# Side-chain replacements in a minibinder against a DUF305 protein

The starting design was a 65-residue, three-helix minibinder that rested mainly through its first helix on a DUF305 domain-containing protein from Rhizocola hellebori. All structures and effects described here came from computational predictions assessed at the interface, not from measurements.

Target sequence: MMLVALLAGGCSAPAAAPPVSAGPSPSIMVAVTTDVAWTQLVLALDERILTVLDLTPTHSRDAGVIALSADIAAQHRSEIELLRGNLFAMGAKDDNPHAEHEMPGMVTATTFAELKQANGSSFDQLLSASLRAHLTQCVSLAQSELKAGTHAATRALAAAVQESRERDLSRLPG

Starting binder: ETEEEFEKELRVLNTYFTVVPVSDDEENRREALRQLRDLLRRLRRAGQREMAREAERMIRVLEAM

Modelled complex:
Amino acid sequence: MMLVALLAGGCSAPAAAPPVSAGPSPSIMVAVTTDVAWTQLVLALDERILTVLDLTPTHSRDAGVIALSADIAAQHRSEIELLRGNLFAMGAKDDNPHAEHEMPGMVTATTFAELKQANGSSFDQLLSASLRAHLTQCVSLAQSELKAGTHAATRALAAAVQESRERDLSRLPG
Amino acid sequence: ETEEEFEKELRVLNTYFTVVPVSDDEENRREALRQLRDLLRRLRRAGQREMAREAERMIRVLEAM
Repeated sequence: MMLVALLAGGCSAPAAAPPVSAGPSPSIMVAVTTDVAWTQLVLALDERILTVLDLTPTHSRDAGVIALSADIAAQHRSEIELLRGNLFAMGAKDDNPHAEHEMPGMVTATTFAELKQANGSSFDQLLSASLRAHLTQCVSLAQSELKAGTHAATRALAAAVQESRERDLSRLPG
Repeated sequence: ETEEEFEKELRVLNTYFTVVPVSDDEENRREALRQLRDLLRRLRRAGQREMAREAERMIRVLEAM
């Protein structure tokens, strides 16, 4: 951002120049902590994978897959409430910049369309691949928070996330 | 593409960039670089010099990993 000062001079009531305007919107380069960044990224990942998990009752015919998906979805819903509470406690805005951000582990619009068209074992295979990518990314990102985060409740949540994701990975077929 | 739209994109990548060097994950490093390089090209084309310098800084950090 660059500041430009305009000055007007004279002995009679001179027209004052307007003050120097700031550059682009001031919010874009506000420093973000690791705690806030991690929380926002995981929120976006969790909200996206829930859309996939919610397809399972009508697209899978495997009772074990349906039960596992329901369990993981319930875990993620509880976690989202904690993530939002931590964002609020840290003074971060509710506007998550990653809501539509594509990153490793995010289910893309193309993959989601494939899941919606799939049924039975085809659905189960795509679901398992999507879950594995999501859970793996969550473990990777949790390590960032554990290494560099400073907010106690957020660090505790990251440890719980890592543990629960590793457990969920062990329950996936293949 | 407007200045406001560029600012939003840069903010998204700045937040993602905050966690990438710490995680030491090569897939995330590669993807962040890909997205930042694409944004940098578009920023330069649009004459957005300050935002381009910020994208360049982030790219240098990730390349040095």

Binder helix 1 ran from target Ile28 and Met29, across Ala37, Leu41, His98 and His101, to Ser144, Lys147 and Ala148. The following loop and helix 2 made hydrogen bonds to target Ser140, Gln137, His101 and Glu102, while helix 3 leaned on target Ile28 and Met29. Each design was compared with the best one so far, called the parent.

## Helix 3 and target Met29

E54W replaced binder Glu54, which lay against target Met29. When it was introduced into the parent, predicted binding declined. Trp54 still reached that methionine, but the binder shifted, losing the Arg11 salt bridge to target Asp95 and the contacts of Tyr16 with target His101 and Thr18 with target Val32. The indole was probably too bulky to fit without moving helix 1.

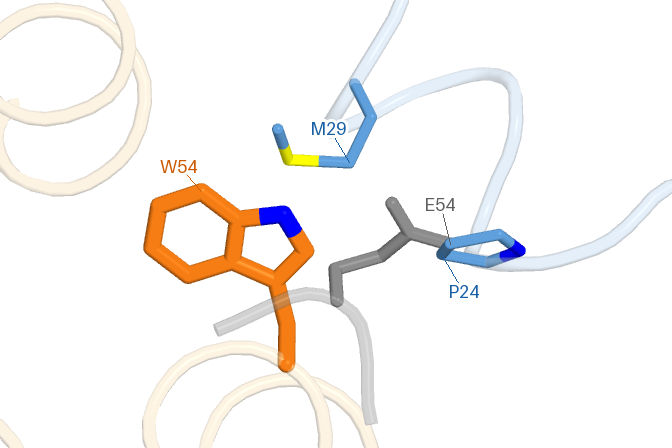
E54W near target Pro24 and Met29, with the old side chain in gray, the new one in orange and target residues in blue. The close-ups each come from a single predicted structure, whose polar contacts are dashed; only those that persist from model to model count as bonds in the text.

E54A+R57Y changed the same glutamate along with binder Arg57, which had no consistent contact with the target. Predicted binding went up, and this became the parent. Ala54 kept the contact with target Met29 and Tyr57 made no lasting one, while binder Leu10 and Thr18 lost target Met29 and Val32, respectively. A small, helix-friendly, uncharged residue may suit the methionine's neighborhood, but neither replacement was tested alone.

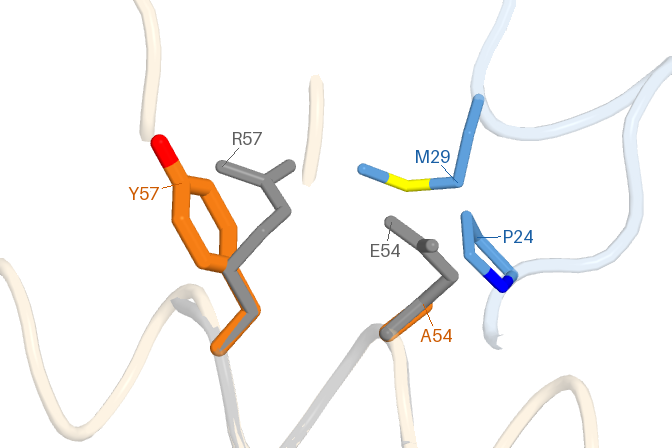
E54A+R57Y near target Pro24 and Met29, with the old binder laid onto the new pose.

## Along helix 1 and into helix 2

T15A shortened binder Thr15, which sat against target Ala37 and His98. With this replacement, predicted affinity decreased. Ala15 only grazed those residues and nearby target Val32, Gln40 and Leu41, suggesting that threonine filled space that alanine left open in this parent.

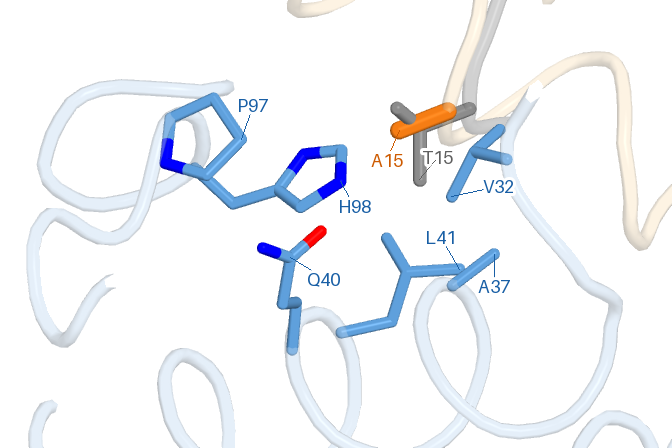
T15A among target Val32, Ala37, Gln40, Leu41 and His98.

V22L lengthened binder Val22, which touched target Ser144, Lys147 and Ala148. It was expected to leave affinity about the same, so the parent stayed. Leu22 contacted target Thr34, Ser144 and Ala148 and made a backbone hydrogen bond to Lys147. There was apparently room for a longer side chain, but little reward.

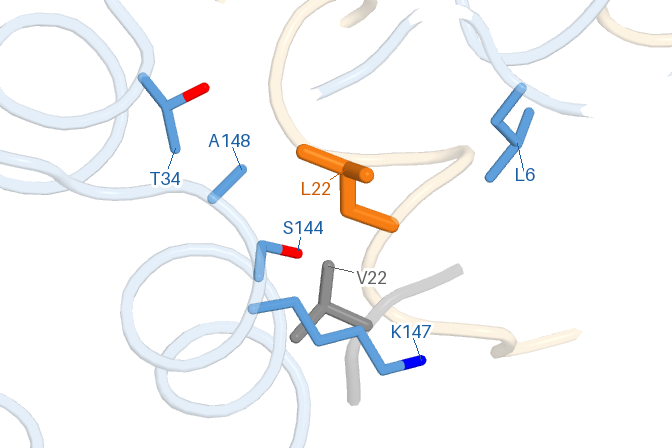
V22L beside target Thr34, Ser144, Lys147 and Ala148.

L13I altered binder Leu13, which only brushed target His101. With it, the modelled association seemed to deteriorate. Ile13 had no persistent target contact, although binder Thr18 regained target Val32. Such small contact changes hardly explained the decline; isoleucine's branching near the backbone may have suited the helix less well.

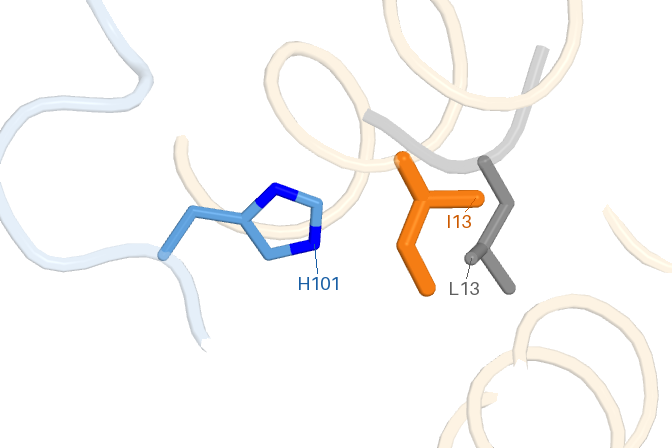
L13I near target His101.

N28I removed the amide of binder Asn28, which hydrogen-bonded to target Gln137. The predicted interaction was severely undermined, and the binder could no longer be placed reliably. Isoleucine's side chain cannot donate or accept a hydrogen bond, so losing a polar anchor was a plausible cause.

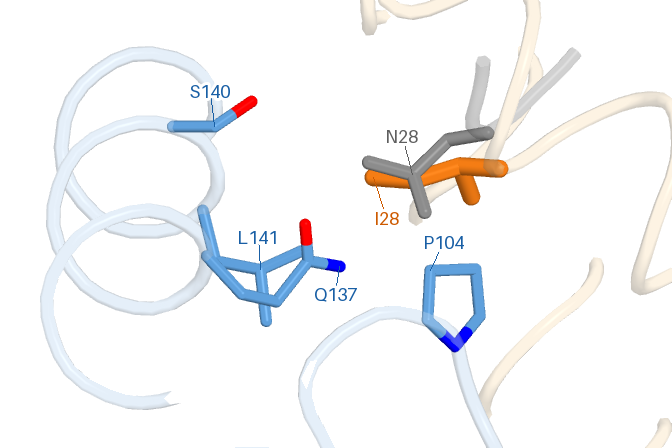
N28I with target Pro104, Gln137, Ser140 and Leu141.

T15K+V22T changed binder Thr15, against target Ala37 and His98, and Val22, against target Ser144, Lys147 and Ala148. When both entered the parent, predicted binding fell sharply, leaving no trustworthy pose. A long, charged lysine in the close quarters of position 15 was the likelier problem, though Thr22 could have contributed.

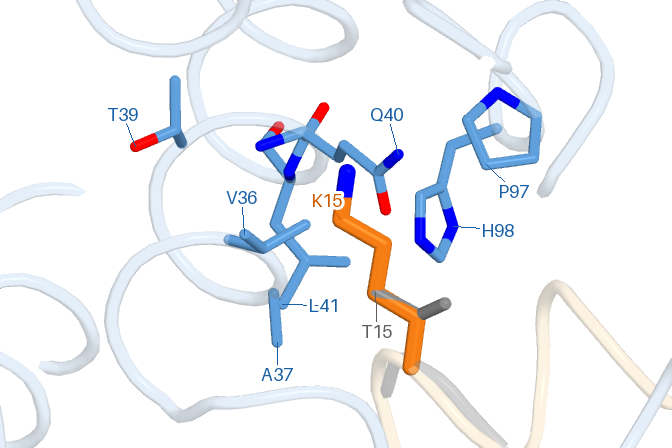
T15K near target Ala37, Gln40, Leu41 and His98, with the variant laid onto the earlier design's pose.

## The target's histidines and Ser144

K8R+V22A replaced binder Lys8, which had no regular partner on the target, and trimmed Val22 beside target Ser144, Lys147 and Ala148. Predicted binding rose, making this the parent. Arg8 lightly touched target Pro97, Ala22 rested on target Ser144, and binder Thr18 recovered target Val32. Alanine may have helped the end of helix 1 settle, but this pair alone could not assign the credit.

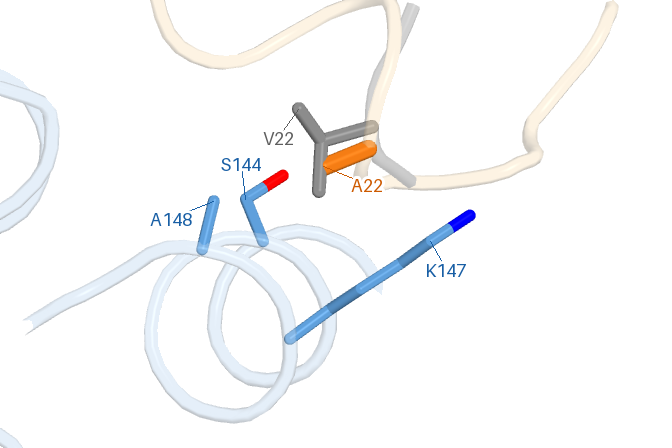
V22A beside target Ser144, Lys147 and Ala148.

A22H+Q35Y changed binder Ala22, on target Ser144, and Gln35, which hydrogen-bonded to target His101 and the backbone of Glu102. In this case, predicted affinity decreased steeply. His22 contacted target Ser144 and Ala148, with a backbone hydrogen bond to the serine, and binder Asp24 gained a salt bridge to target Lys147. Tyr35, however, merely skimmed target His101. Losing the glutamine's hydrogen bonds may have outweighed the gains, although the two replacements were not separated.

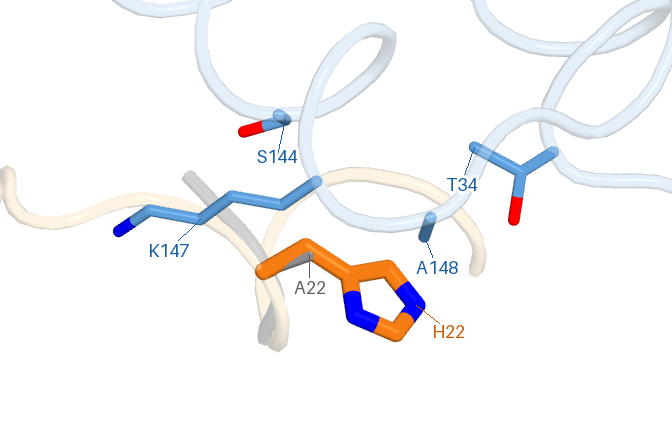
A22H with target Thr34, Ser144, Lys147 and Ala148.

V12F enlarged binder Val12, which touched target Pro97, His98 and His101. It was expected to raise affinity, and the design became the parent. Phe12 kept both histidines and reached target Leu41 in place of Pro97. Binder Glu9 gained contact with target His101, and Thr15 gained a hydrogen bond to target His98. The aromatic ring probably filled the space between the leucine and the histidines better, enough to offset binder Tyr16 and Gln35 losing their interactions with target His101.

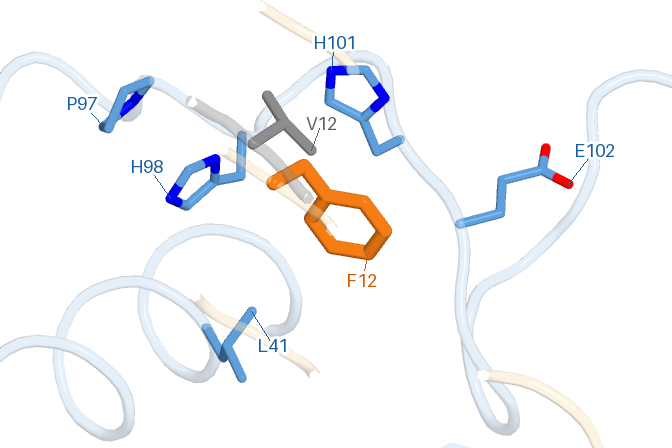
V12F among target Leu41, Pro97, His98 and His101.

T15A was then tried in this parent, where binder Thr15 touched target Ala37, Leu41 and His98 and hydrogen-bonded to the histidine. This time the modelled association seemed to hold, and the parent was kept. Ala15 retained all three neighbors without the hydrogen bond, and binder Phe12 added target Met103. The nearby ring may have made threonine's bulk dispensable, a reminder that a replacement's effect can depend on its surroundings.

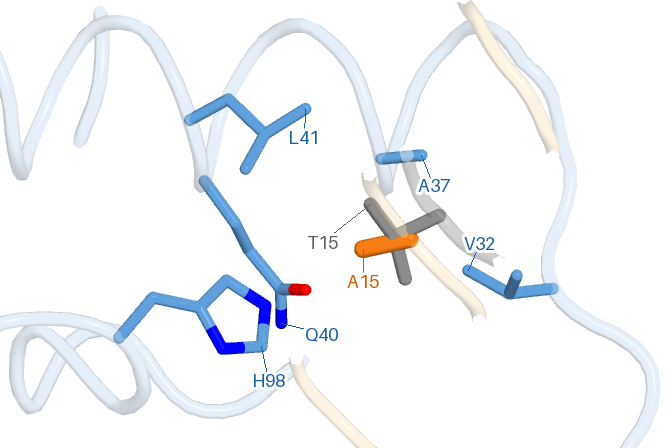
T15A beside target Val32, Ala37, Gln40, Leu41 and His98.

N14M+S23Y replaced binder Asn14, in loose contact with target Met29, Val30 and Val32, and Ser23, which made a backbone hydrogen bond to target Ser144. The predicted interaction was badly undermined, and no dependable binding arrangement emerged. Tyrosine may have been too large where the chains approached so closely, but binder Met14 could not be cleared of blame.

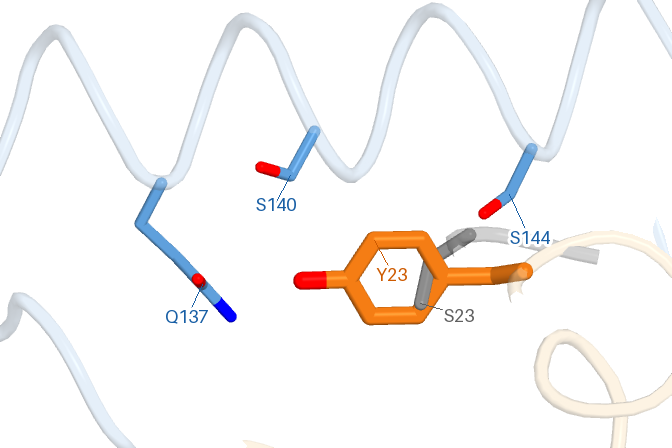
S23Y near target Gln137, Ser140 and Ser144.

E9R reversed the charge of binder Glu9, which lay against target His101. When it was introduced, predicted binding held steady, and it was not carried forward. Arg9 only brushed the histidine, while target Met29 gained binder Leu10 and lost binder Met58. Charge seemed to matter little at this edge.

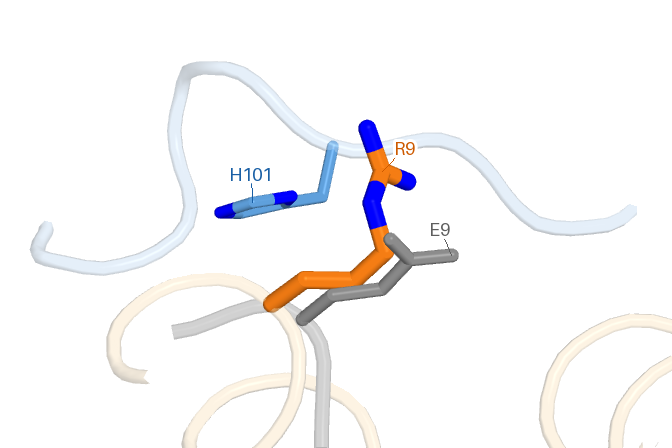
E9R next to target His101.

## The end of helix 1 and the patch around target Ile28

A22V restored valine where binder Ala22 touched target Ser144 and made a backbone hydrogen bond to Lys147. Predicted binding went down. Val22 kept both interactions and added side-chain contact with target Lys147 and Ala148, but binder Thr18 lost target Val32, and Asn28 lost a hydrogen bond it had acquired to target Ser140. Valine may have nudged the helix out of place, which suggested that alanine had contributed to the K8R+V22A gain.

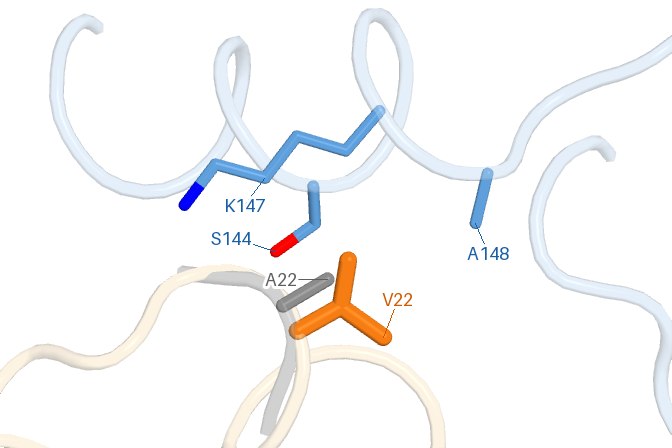
A22V against target Ser144, Lys147 and Ala148.

T15A+A22V combined that reversal, beside target Ser144 and Lys147, with shortening binder Thr15, which touched target Ala37, Leu41 and His98. With both, predicted affinity decreased. Ala15 kept its neighbors but not the hydrogen bond, Val22 lost stable contact, and binder Asn28 again lost target Ser140. New contacts from binder Phe12 to target Met103 and binder Glu50 to target Ile28 did not compensate. The single replacements pointed to valine as the main cost.

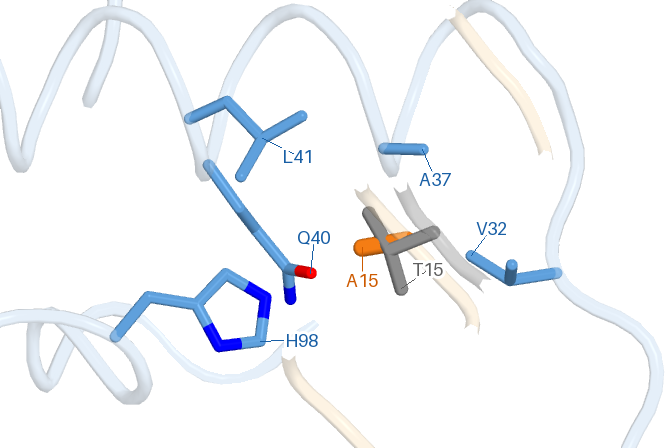
T15A, from the T15A+A22V design, among target Val32, Ala37, Gln40, Leu41 and His98.

R11M+M58A changed binder Arg11, by now only grazing target His98, and Met58, which rested on target Met29. The pair was expected to lower affinity greatly. Met11 settled against target His98, and binder Leu10, Phe12 and Tyr16 gained target Met29, Met103 and Pro104, respectively, but Ala58 lost touch with the target. Removing Met58 may have weakened both the interface and the binder's own packing, though the contacts did not explain so large a drop.

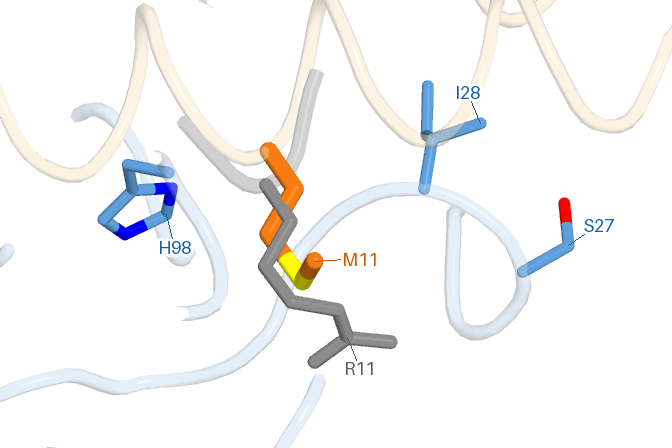
R11M with target Ser27, Ile28 and His98.

A22Y put a large ring in place of binder Ala22, beside target Ser144 and Lys147. With it, the modelled association seemed to hold, so alanine stayed. Tyr22 touched target Ser144, Lys147 and Ala148 and kept the backbone hydrogen bond, while binder Val19 gained contact with the serine. Size alone therefore could not explain valine's cost. Branching near the backbone might, although leucine had done no better than valine in an earlier parent.

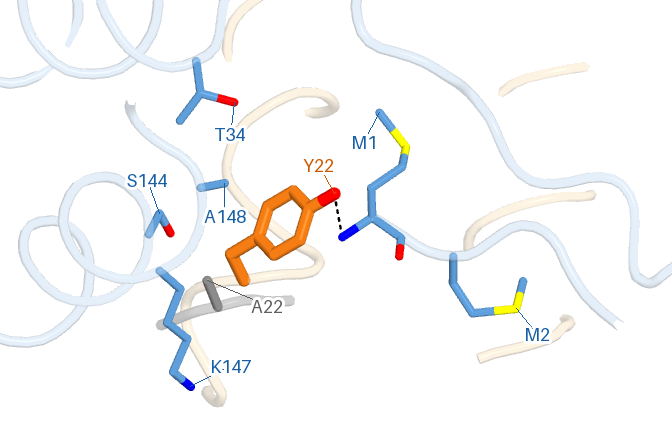
A22Y near target Thr34, Ser144, Lys147 and Ala148.

E50R+R53E swapped the charges of binder Glu50 and Arg53, neither of which consistently reached the target. The predicted interaction was essentially undisturbed, and the swap was not kept. Arg50 skimmed target Ile28 and Glu53 skimmed target Pro26, while binder Leu10, Ala22 and Asp25 gained contact with target Met29, Lys147 and Ser140, respectively. Both replaced positions were probably too peripheral to matter much.

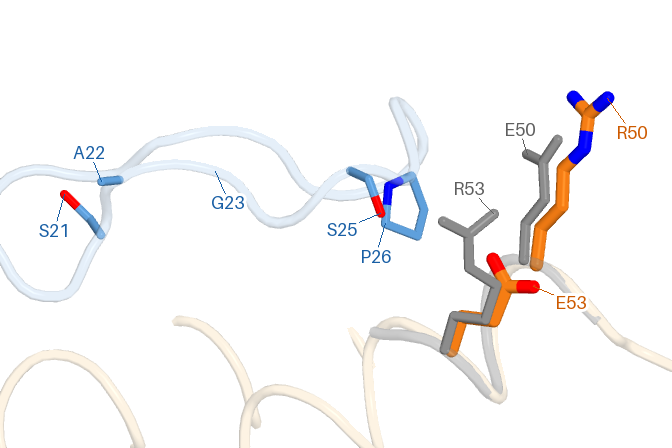
E50R+R53E near target Ser21, Ala22, Gly23, Ser25 and Pro26.

L10I reshaped binder Leu10, which lay against target Ile28. When it was introduced, predicted binding stayed about level, and the parent was retained. Ile10 made no lasting target contact and binder Glu9 lost target His101, suggesting that neither contact contributed much.

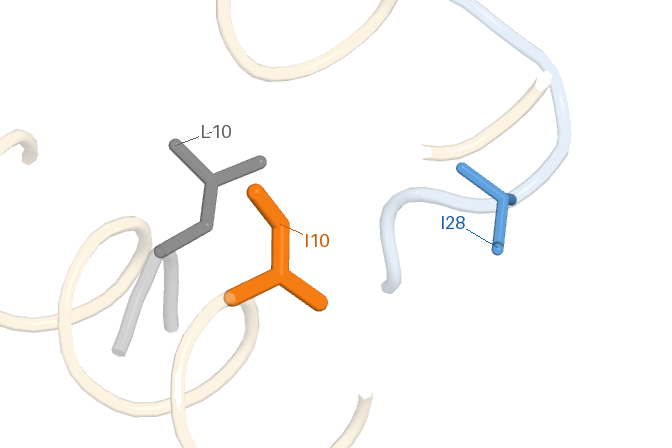
L10I beside target Ile28.

## What this target wants

The best design was K8R+V12F+V22A+E54A+R57Y. It was predicted to bind far better than the start, with a confidently modelled interface.

Final binder: ETEEEFERELRFLNTYFTVVPASDDEENRREALRQLRDLLRRLRRAGQREMARAAEYMIRVLEAM

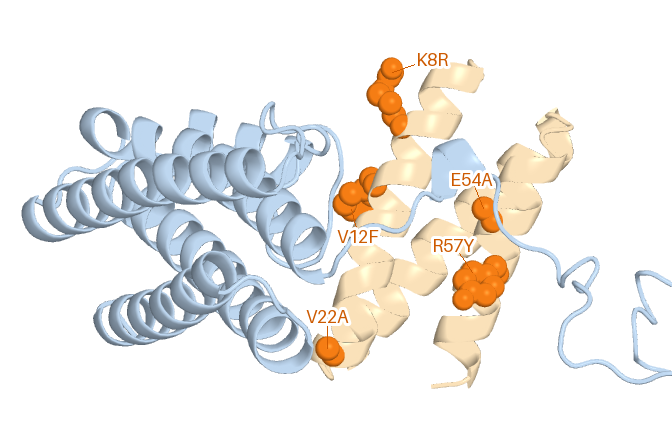
The final complex, with the target in pale blue, the binder in pale orange and side chains that differ from the start as orange spheres.

The predictions favored an interface centered on binder helix 1, with aromatic Phe12 against target Leu41, His98 and His101. Position 15 suited a compact residue: threonine, or alanine once Phe12 was present. Binder Tyr16, Thr18 and Val19 completed this face against target Met103, Val32, Ala37, Trp38 and Leu41, though they were never varied. At binder position 22, alanine and tyrosine did about equally well, and valine did worse than alanine.

Beyond that face, the predictions favored polar Asn28 on the binder, hydrogen-bonding to target Gln137 and Ser140. Paired replacements gave more tentative support for keeping binder Ser23 small near target Ser144, Gln35 bonded to the backbone of target Glu102, and Met58 and a small residue at 54 against target Met29.

The single replacements argued against tryptophan at binder position 54 and isoleucine at 13 or 28, while lysine at 15 and tyrosine at 23 or 35 remained suspects from pairs. Charge changes at binder positions 9, 50 and 53 made little predicted difference, and added contacts alone were a poor guide to improvement.